# Antibody Fv variants against 2-oxo-4-hydroxy-4-carboxy-5-ureidoimidazoline decarboxylase

The target is 2-oxo-4-hydroxy-4-carboxy-5-ureidoimidazoline decarboxylase from Percomorphaceae.

Target sequence: MSALEAAFQEFIDALPDSGKEGILRCHPDLAGRDLHRGTLTPESHEEQGGAGLDSLDPSEASLMAQLNQRYKRRFGFPFIICAKMNDKGSILQQLKERVNKDHAEERAHGIEEVKKICHLRLQALTVHKL

Starting Fv, numbered sequentially along each chain: VH: EVQLQQSGTVLARPGASVKMSCEASGYNFKYRYIHWVKQRPGQGLEWIGAIQPYDGSTSYIQKFKGKAKLTAVTSTTSVYMELSSLTNEDSAVYYCTLPAGLTYESYWGQGTLVTVSA VL: EIVLTQSPVTLSVTPGDSVSLSCRASRDVETFVHWFQQTSHESPRLLIKYSKLLHSGIPSRFSGSGSGTDFTLSINSVETEDFGMYFCQQDYDSPYTFGGGTKLEIK

Folding the sequences together gives this model.
């Protein structure tokens, strides 16, 4: 684990709950408007596309939108999962399961997913530079 | 093709523990929750709990908290359920299952018969 | 936890009859109800997912409907292989409870 990554994780872990929720609120919705309009970062676009989120059929898109709305209403931040470690089926199943978790549990889970995303992005940057 | 192969019949005494297995194949093991379901002879289906191999997260119905323990081993693509403090009411068939989603199809193991008798 | 109440408990019919099986949820579960069939000595199999979507390989004589709290499984022209147990399950909220079942039996 690089010194940069360790510092990032220590910074996040030291934040109060409101700061952790602030980090979560900055993430785009899965299969949302930003994906369809092309306003995601290149990394986010590739990650969602690689999981198949840019090719949902109407039933999948409807279920995803319904569950995302329910999740955000309940928790006040978007559903976050490392898309590179999942496909659209697993993402839908995890969203369905996690929408029913308690708030503190989901805040912690969302932060762990952010750490996984950052780890994989840092790993990709290191490979390219070498 | 997707398969769930469960371990064989268990004969156990009251108060003992049993650990049964569900070996998964034919799909990406980390992508799917595995659910466990109990069926006593001549009775309906009872949901026990679920495990996600991706992160090891589990959930249980209240009745089975502290009674059942689900674990996953990625290297053998297997899920285990341990039942503790067995009583006659634990005599049942136990299924592991991959529940359907819009994309995913449903699969069931063949079941593991547990018989608890003195 | 959400209680699913299936009715009738037993339904006796002659092959060729059309039937409807009811599943009522104790609270709103949207469309998150699934129907399973279990014939003797076998694992359950999924018939209908998300209230109305026919699972792959299931004959079109099976259909489902409903949302919210009231759900129906319909079998148009019952065949001899259809006799057995039918269960609904909800996965709207954990724990993912099953109904008590309806036995479809030959008259």
């Amino acid at each position: 684990m690089s010194a940069l990554e360790a510092a990032f994780q220590e910074f996040i872990d030291a934040l109060p709950d409101s700061g952790k929720e602030g980090i979560l609120r900055c993430h785009p919705d899965l299969a949302g408007r930003d994906l369809h309009r092309g306003t995601l970062t290149p990394e986010s676009h590739e990650e969602q596309g690689g999981a198949g989120l840019d090719s949902l059929d109407p039933s999948e898109a409807s279920l995803m939108a319904q569950l995302n709305q329910r999740y955000k209403r309940r928790f006040g931040f978007p559903f976050i999962i490392c898309a590179k470690m999942n496909d659209k089926g697993s993402i839908l199943q995890q969203l369905k399961e996690r929408v029913n978790k308690d708030h503190a549990e989901e805040r912690a889970h969302g932060i762990e997913e952010v750490k996984k995303i950052c780890h994989l992005r840092l790993q990709a940057l290191t490979v390219h530079k070498l | 093709e997707v398969q769930l192969q469960q371990s064989g019949t268990v004969l156990a005494r009251p108060g003992a523990s049993v650990k049964m297995s569900c070996e998964a194949s034919g799909y990406n093991f980390k992508y799917r929750y595995i659910h466990w379901v109990k069926q006593r002879p001549g009775q309906g289906l009872e949901w026990i709990g679920a495990i996600q191999p991706y992160d090891g997260s589990t959930s249980y119905i209240q009745k089975f908290k502290g009674k059942a323990k689900l674990t996953a081993v990625t290297s053998t693509t297997s899920v285990y359920m341990e039942l503790s403090s067995l009583t006659n009411e634990d005599s049942a068939v136990y299924y592991c299952t991959l529940p359907a989603g819009l994309t995913y199809e449903s699969y069931w193991g063949q079941g593991t018969l547990v018989t608890v008798s003195a | 936890e959400i209680v699913l109440t299936q009715s009738p408990v037993t339904l006796s019919v002659t092959p060729g009859d059309s039937v409807s099986l009811s599943c009522r949820a104790s609270r709103d579960v949207e469309t998150f109800v699934h129907w399973f069939q279990q014939t003797s000595h076998e694992s359950p199999r999924l018939l209908i997912k998300y209230s109305k979507l026919l699972h792959s390989g299931i004959p079109s004589r099976f259909s489902g409907s409903g949302s919210g709290t009231d759900f129906t499984l319909s079998i148009n022209s019952v065949e001899t292989e259809d006799f057995g147990m039918y269960f609904c399950q909800q996965d709207y909220d954990s724990p993912y409870t099953f109904g008590g079942g309806t036995k479809l039996e030959i008259k």

All structures and binding outcomes below are computed, and none has been measured.

Round 1. VH Tyr54→His, Pro99→Ile, Leu102→Ile and Tyr104→Phe are predicted to destabilize the complex severely, so the starting design remains the reference. There, VH Tyr54 in CDR-H2 hydrogen-bonds to target Glu113. In CDR-H3, the Pro99 backbone bonds to target Gln93, Leu102 rests on the target helix around Leu63, and Tyr104 bonds to target Asp87. Phenylalanine lacks the hydroxyl for that last bond, but the variant cannot be placed reliably, leaving the cause open.

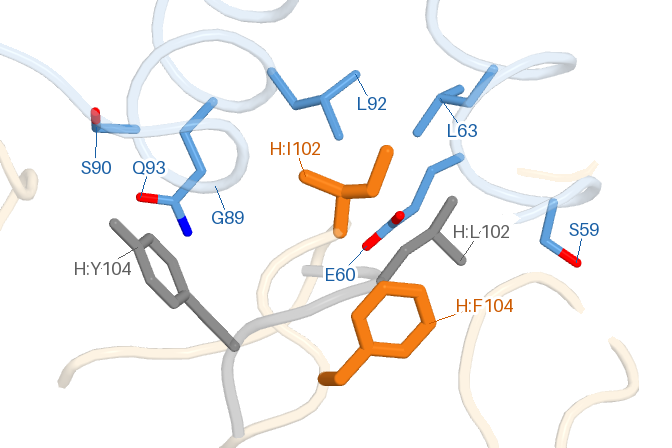
VH Leu102→Ile and Tyr104→Phe overlaid on the reference pose near target Glu60, Leu63 and Gln93, with old side chains gray, new ones orange and target residues blue. Here and below, any dashes link polar atoms that lie close in one sampled model; a bond that most other predictions lack is treated as absent in the text.

Round 2. With VH Tyr104→Arg and VL Tyr92→Trp, predicted affinity is far lower, and neither is kept. The VH tyrosine lies against target Gly89, Ser90 and Gln93, and the VL tyrosine, in CDR-L3, against target Arg70. One ring gives way to a flexible cation and the other grows bulkier. The resulting pose is too uncertain to show their contacts.

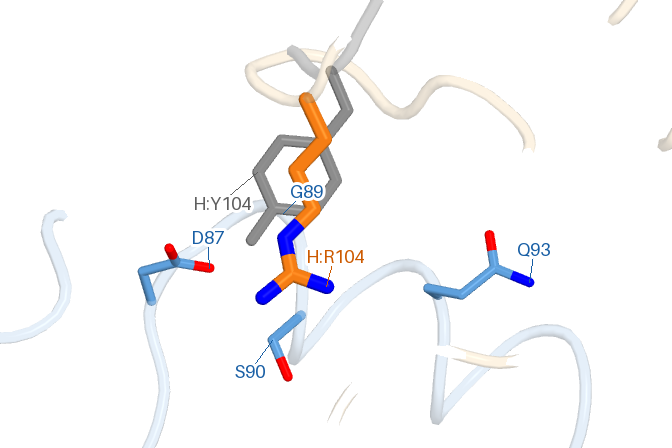
VH Tyr104→Arg beside target Asp87, Gly89, Ser90 and Gln93.

Round 3. A variant carrying VH Tyr33→Arg, Tyr54→His and Tyr104→Thr with VL Asp91→Glu is predicted to bind far worse and is discarded. It removes aromatic packing, including that of VH Tyr33 on target Gln93, Gln94 and Glu97, and lengthens the VL acid paired with target Lys96. Again no dependable pose emerges. Every round so far alters VH 104, but none isolates it.

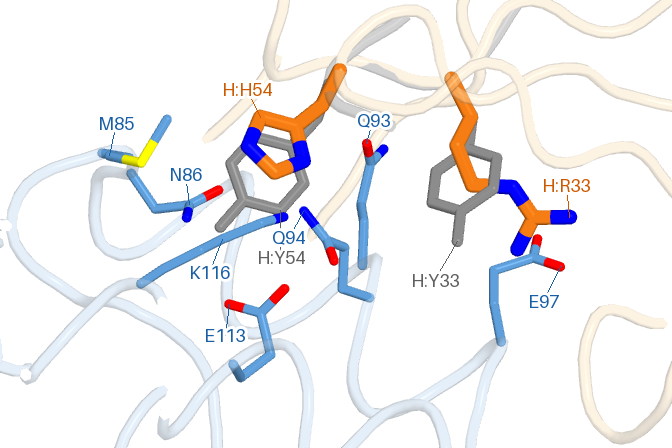
VH Tyr54→His and Tyr33→Arg overlaid on the reference pose near target Met85, Gln94, Glu97 and Glu113.

Round 4. VH Arg32→Tyr and VL Ser94→Tyr are predicted to stabilize the complex, and both enter the reference. The CDR-H1 arginine only grazes target Gln93, whereas tyrosine covers target Asp87, Gly89, Ser90 and Gln93, hydrogen-bonding to Asp87 and the Ser90 backbone. In CDR-L3, the other new ring lies against target Asn100, which serine scarcely reaches. Both plausibly fill underused space, outweighing the lost bond from VH Tyr54 to target Glu113.

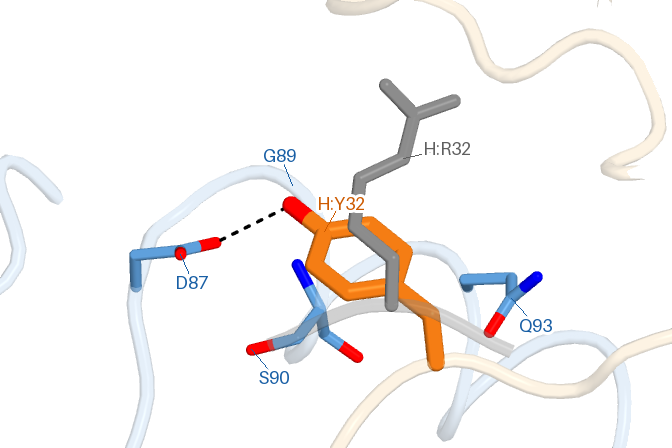
VH Arg32→Tyr with target Asp87, Gly89, Ser90 and Gln93.

Round 5. After VH Tyr31→Arg and Gln52→Leu with VL Phe32→Asn and Tyr92→Asp, predicted affinity is higher, and this variant becomes the reference. VH Arg31 retains contact with target Met85 and Gln94 and adds Asn86, while VH Leu52 packs against target Gln94 in place of a hydrogen bond. VL Asn32 trades packing on target Leu63, Leu67 and Lys96 for a bond to that lysine, and VL Asp92 forms a salt bridge with target Arg70. Polar partners may suit these basic residues, though the gain belongs to the whole set.

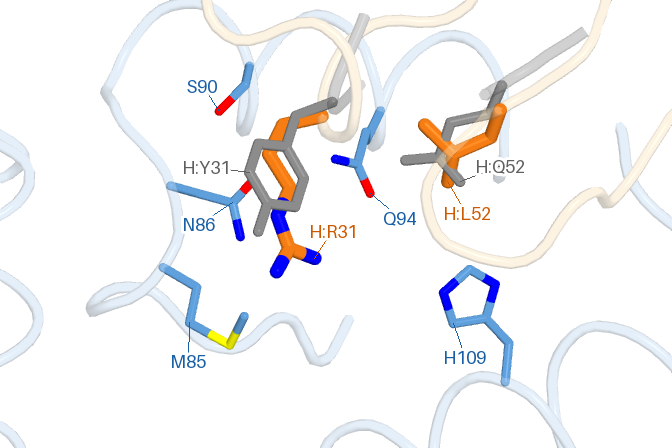
VH Tyr31→Arg and Gln52→Leu near target Met85, Asn86 and Gln94.

Round 6. Together, VH Asp55→Asn and Tyr104→His are predicted to be helpful and are carried forward. Asn55 in CDR-H2 hydrogen-bonds to target His109 and Glu112, where aspartate only brushes His109. A neutral amide probably sits more easily beside the glutamate. VH His104 largely withdraws from target Gly89 and Gln93, so tyrosine appears dispensable here in this background. Elsewhere, VH Arg31 gains a salt bridge to target Glu113, and VH Asn28 bonds to the target Met85 backbone.

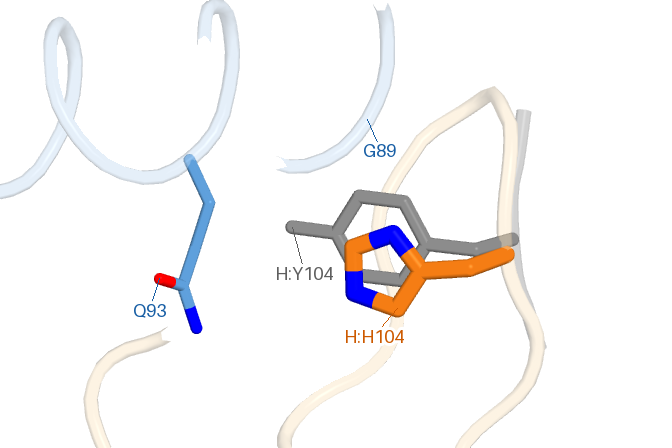
VH Tyr104→His beside target Gly89 and Gln93.

Round 7. VH Tyr32→Asp and Ser59→Asn are predicted to be harmful as a pair, and the reference stands. VH Asn59 preserves the bond to target Lys101. VH Asp32 bonds to target Ser90 but gives up the ring's packing and its bond to target Asp87, and neighboring VH Tyr33 loses hold of target Gln93. Replacing a broad ring with a short acid near target Asp87 is the likelier cause.

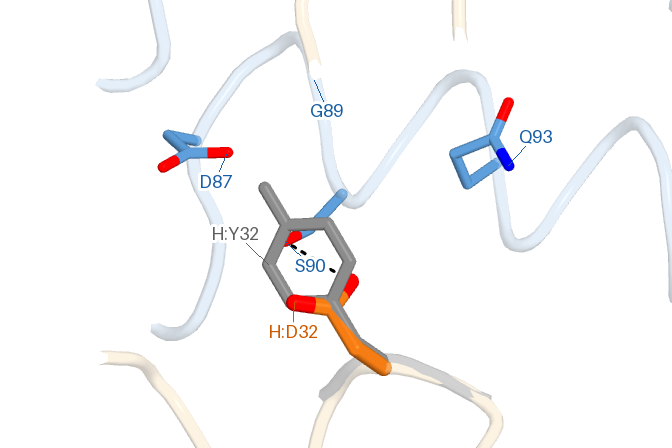
VH Tyr32→Asp with target Asp87, Gly89, Ser90 and Gln93.

Round 8. VH Thr58→Ser with VL His55→Asn leaves predicted affinity about the same, and neither is adopted. VH 58 bonds to target Lys101 through its backbone, which serine can do as readily as threonine. VL 55, in CDR-L2, makes no lasting target contact with either side chain.

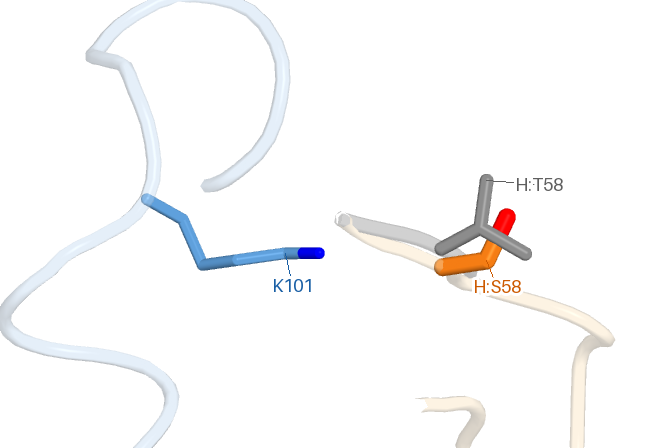
VH Thr58→Ser beside target Lys101.

Round 9. Pairing VH Thr58→Ser with VH Ser106→Asn is predicted to be harmless but no improvement, so the reference is unchanged. The backbone bond to target Lys101 again survives, and position 106 in CDR-H3 has no consistent target partner before or after.

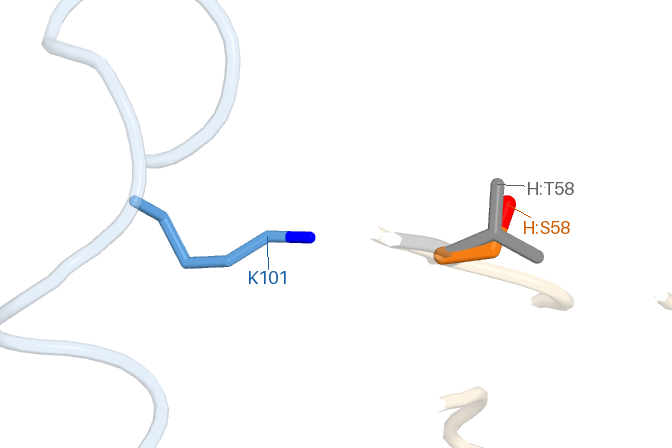
Target Lys101 and the VH Thr58→Ser change.

Round 10. VH Tyr33→Thr and VL Glu30→His are predicted to destabilize the complex greatly and are dropped. Threonine adds side-chain bonds to target Gln93 and Glu97 but no longer packs along Gln93, Gln94 and Arg98. The CDR-L1 histidine loses the bond to target Gln66, and VL Tyr94 and Tyr96 lose theirs to target Glu97. The new polar contacts seem a poor exchange for the ring and the surrounding network, although either change may contribute.

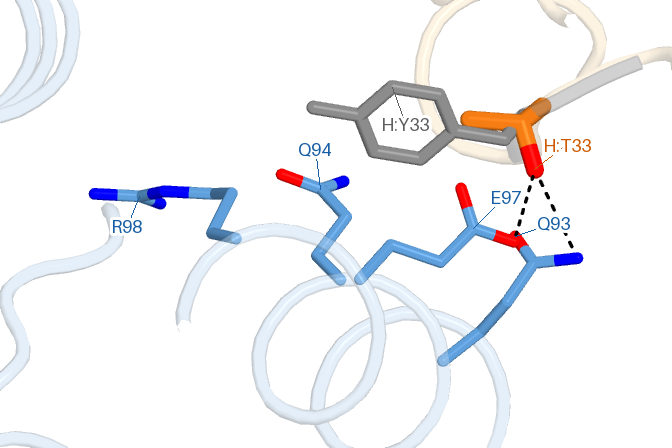
VH Tyr33→Thr against target Gln93, Gln94, Glu97 and Arg98.

Round 11. With VH Thr58→Gly and Leu98→Gly, the Fv is predicted to bind worse, and the reference is retained. VH Gly58 loses the backbone bond to target Lys101, and Gly98 in CDR-H3 loses a marginal contact with target Gln93. So little direct contact disappears that added loop flexibility or poorer internal packing may be responsible.

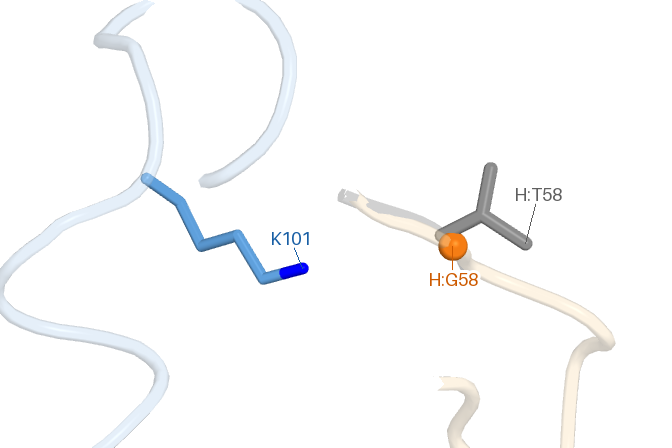
VH Thr58→Gly near target Lys101.

Round 12. For VH Ser59→Glu with VL Asp92→Ser, Asp93→Ser and Tyr94→Thr, predicted affinity is lower, and the set is rejected. VH Glu59 gains a salt bridge to target Lys101. However, VL Ser92 disengages from target Arg70, and VL Thr94 loses the bond to target Glu97 and most contact with Asn100. CDR-L1 bonds to target Gln66 and Lys96 also vanish, suggesting that a general loosening of VL outweighs the new charge pair.

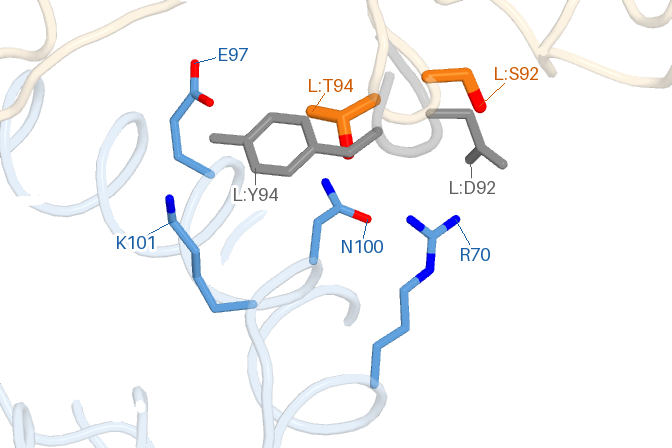
VL Tyr94→Thr and Asp92→Ser with target Arg70, Glu97 and Asn100.

Round 13. The combination of VH Asn28→Ser, Arg31→Lys, Leu52→Gln and Leu98→Tyr is predicted to be very harmful and is not kept. VH Lys31 pairs with target Asp87 instead of Glu113, and both it and VH Ser28 lose target Met85. VH Gln52 still lies against target Gln94, while VH Tyr98 finds no stable partner. The bond from VH Asn55 to target Glu112 also goes. These shifts may contribute, but they do not clearly account for so large a drop.

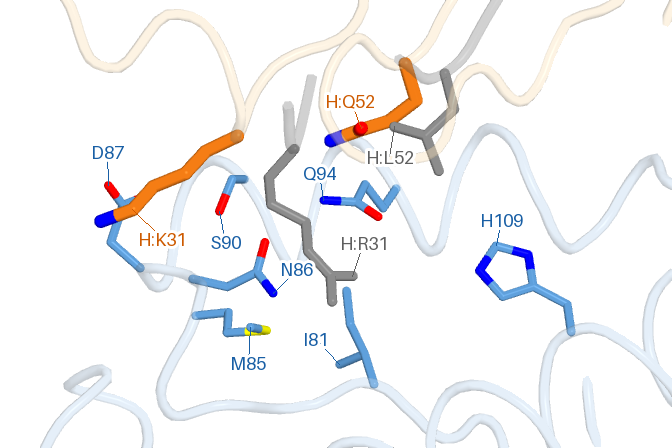
VH Arg31→Lys and Leu52→Gln near target Met85, Asn86, Asp87 and Gln94.

Round 14. VH Arg31→Leu, Tyr33→Phe, Tyr54→Met and Leu102→Ser give a variant predicted to bind about as well as the reference, which stays. VH Phe33 reproduces the tyrosine's contacts with target Gln93, Gln94, Glu97 and Arg98, suggesting that the ring matters more than the hydroxyl. VH Leu31 keeps the backbone bond to target Gln94 but not the Glu113 salt bridge, and VH Met54 and Ser102 make only glancing contacts. The VH Asn28 and Asn55 bonds lost in round 13 disappear here too, so neither they nor the salt bridge seem essential.

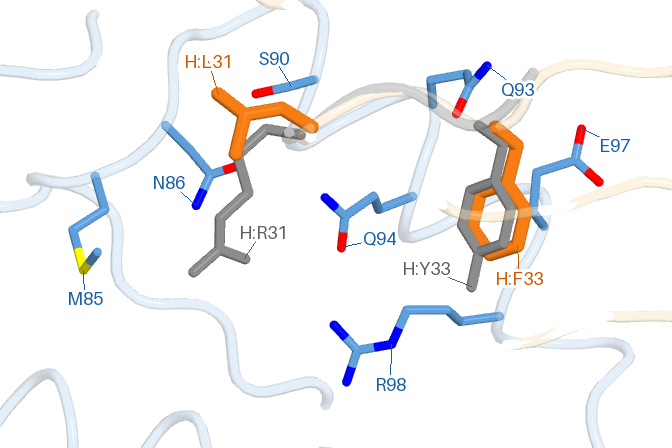
VH Arg31→Leu and Tyr33→Phe with target Asn86, Ser90, Gln94 and Glu97.

Round 15. When VH Leu52→Lys, Ser59→Trp and Leu102→Ile accompany VL Tyr94→Gln, predicted affinity is much lower, and none is retained. VH Lys52 bonds to target Gln94, VH Trp59 switches from target Lys101 to Glu97, and VH Ile102 spreads across target Ser59, Glu60 and Leu63. VL Gln94 keeps the tyrosine's partners. The contacts explain the loss poorly, though burying a lysine or accommodating tryptophan could be costly.

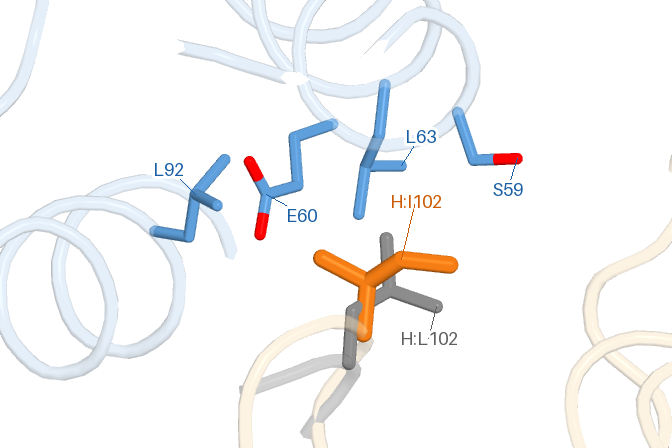
VH Leu102→Ile against target Ser59, Glu60 and Leu63.

Round 16. VH Thr58→Ser and VL Asp92→Asn are predicted to be roughly neutral and are not adopted. VH Ser58 now only skims target Lys101. VL Asn92 keeps its backbone bond to target Arg70 but cannot form the salt bridge. Neighboring VL Asp93 takes over that pairing, which may explain the tolerance; in round 12, both acids are absent.

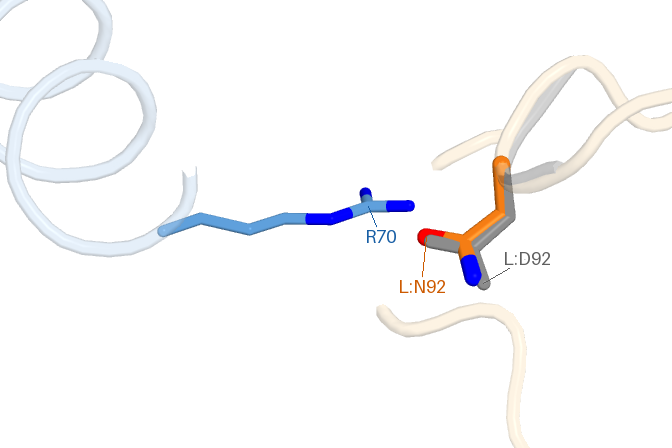
VL Asp92→Asn beside target Arg70.

Round 17. VH Arg31→Tyr, Tyr54→Gly and Thr103→Glu with VL Tyr94→Ser are predicted to destabilize the complex and are set aside. VH Tyr31 loses the salt bridge to target Glu113, VH Gly54 loses target Met85, and VL Ser94 gives up target Glu97 and most contact with Asn100. Glu103 in CDR-H3 pairs with target Lys88 but sits close to target Asp57 and Glu60. Charge repulsion and reduced packing probably both count against it.

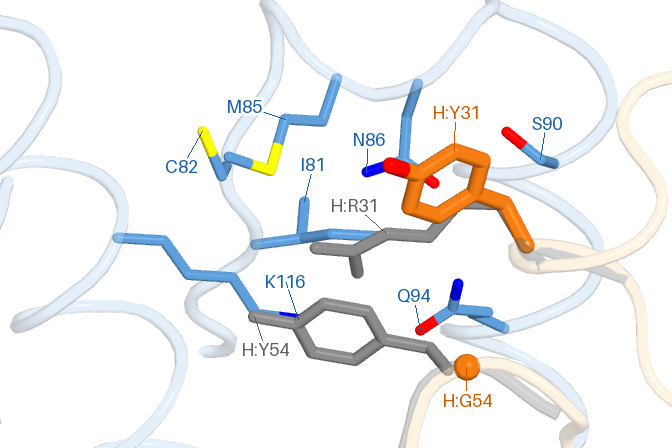
VH Arg31→Tyr and Tyr54→Gly near target Met85, Asn86, Gln94 and Lys116.

The best design overall is the reference established in round 6, which has a confidently modelled interface and is predicted to bind far better than the start. It carries VH Tyr31→Arg, Arg32→Tyr, Gln52→Leu, Asp55→Asn and Tyr104→His, with VL Phe32→Asn, Tyr92→Asp and Ser94→Tyr.

Final Fv: VH: EVQLQQSGTVLARPGASVKMSCEASGYNFKRYYIHWVKQRPGQGLEWIGAILPYNGSTSYIQKFKGKAKLTAVTSTTSVYMELSSLTNEDSAVYYCTLPAGLTHESYWGQGTLVTVSA VL: EIVLTQSPVTLSVTPGDSVSLSCRASRDVETNVHWFQQTSHESPRLLIKYSKLLHSGIPSRFSGSGSGTDFTLSINSVETEDFGMYFCQQDDDYPYTFGGGTKLEIK

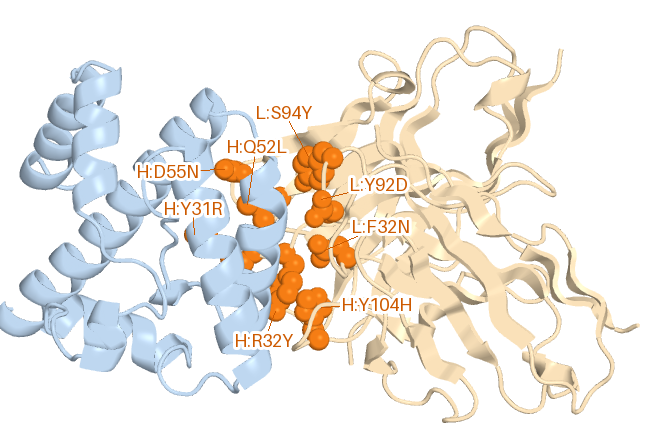
The whole final complex, with the target pale blue, the binder pale orange and side chains that differ from the start as orange spheres.

The predictions favor aromatic side chains along the target helix from Gly89 to Asn100: tyrosine at VH 32, tyrosine or phenylalanine at VH 33, and tyrosines at VL 94 and 96, which join VH His35 in bonding to target Glu97. Around this core they favor matched polar partners, namely VL Asp91 and Asn32 for target Lys96, an acid at VL 92 or 93 for target Arg70, VL Glu30 for target Gln66, and neutral VH Asn55 for target His109 and Glu112. Leucine suits VH 52, and small hydroxyl-bearing residues at VH 57 to 59 suit target Lys101.

VH 31, 54 and 102 appear to allow some variety. Because every round combines changes, these preferences remain inferences. The predictions weigh against shrinking the central rings, placing glycines at VH 58 and 98, removing both acids near target Arg70, and bringing negative charge close to target Glu60 or Asp87.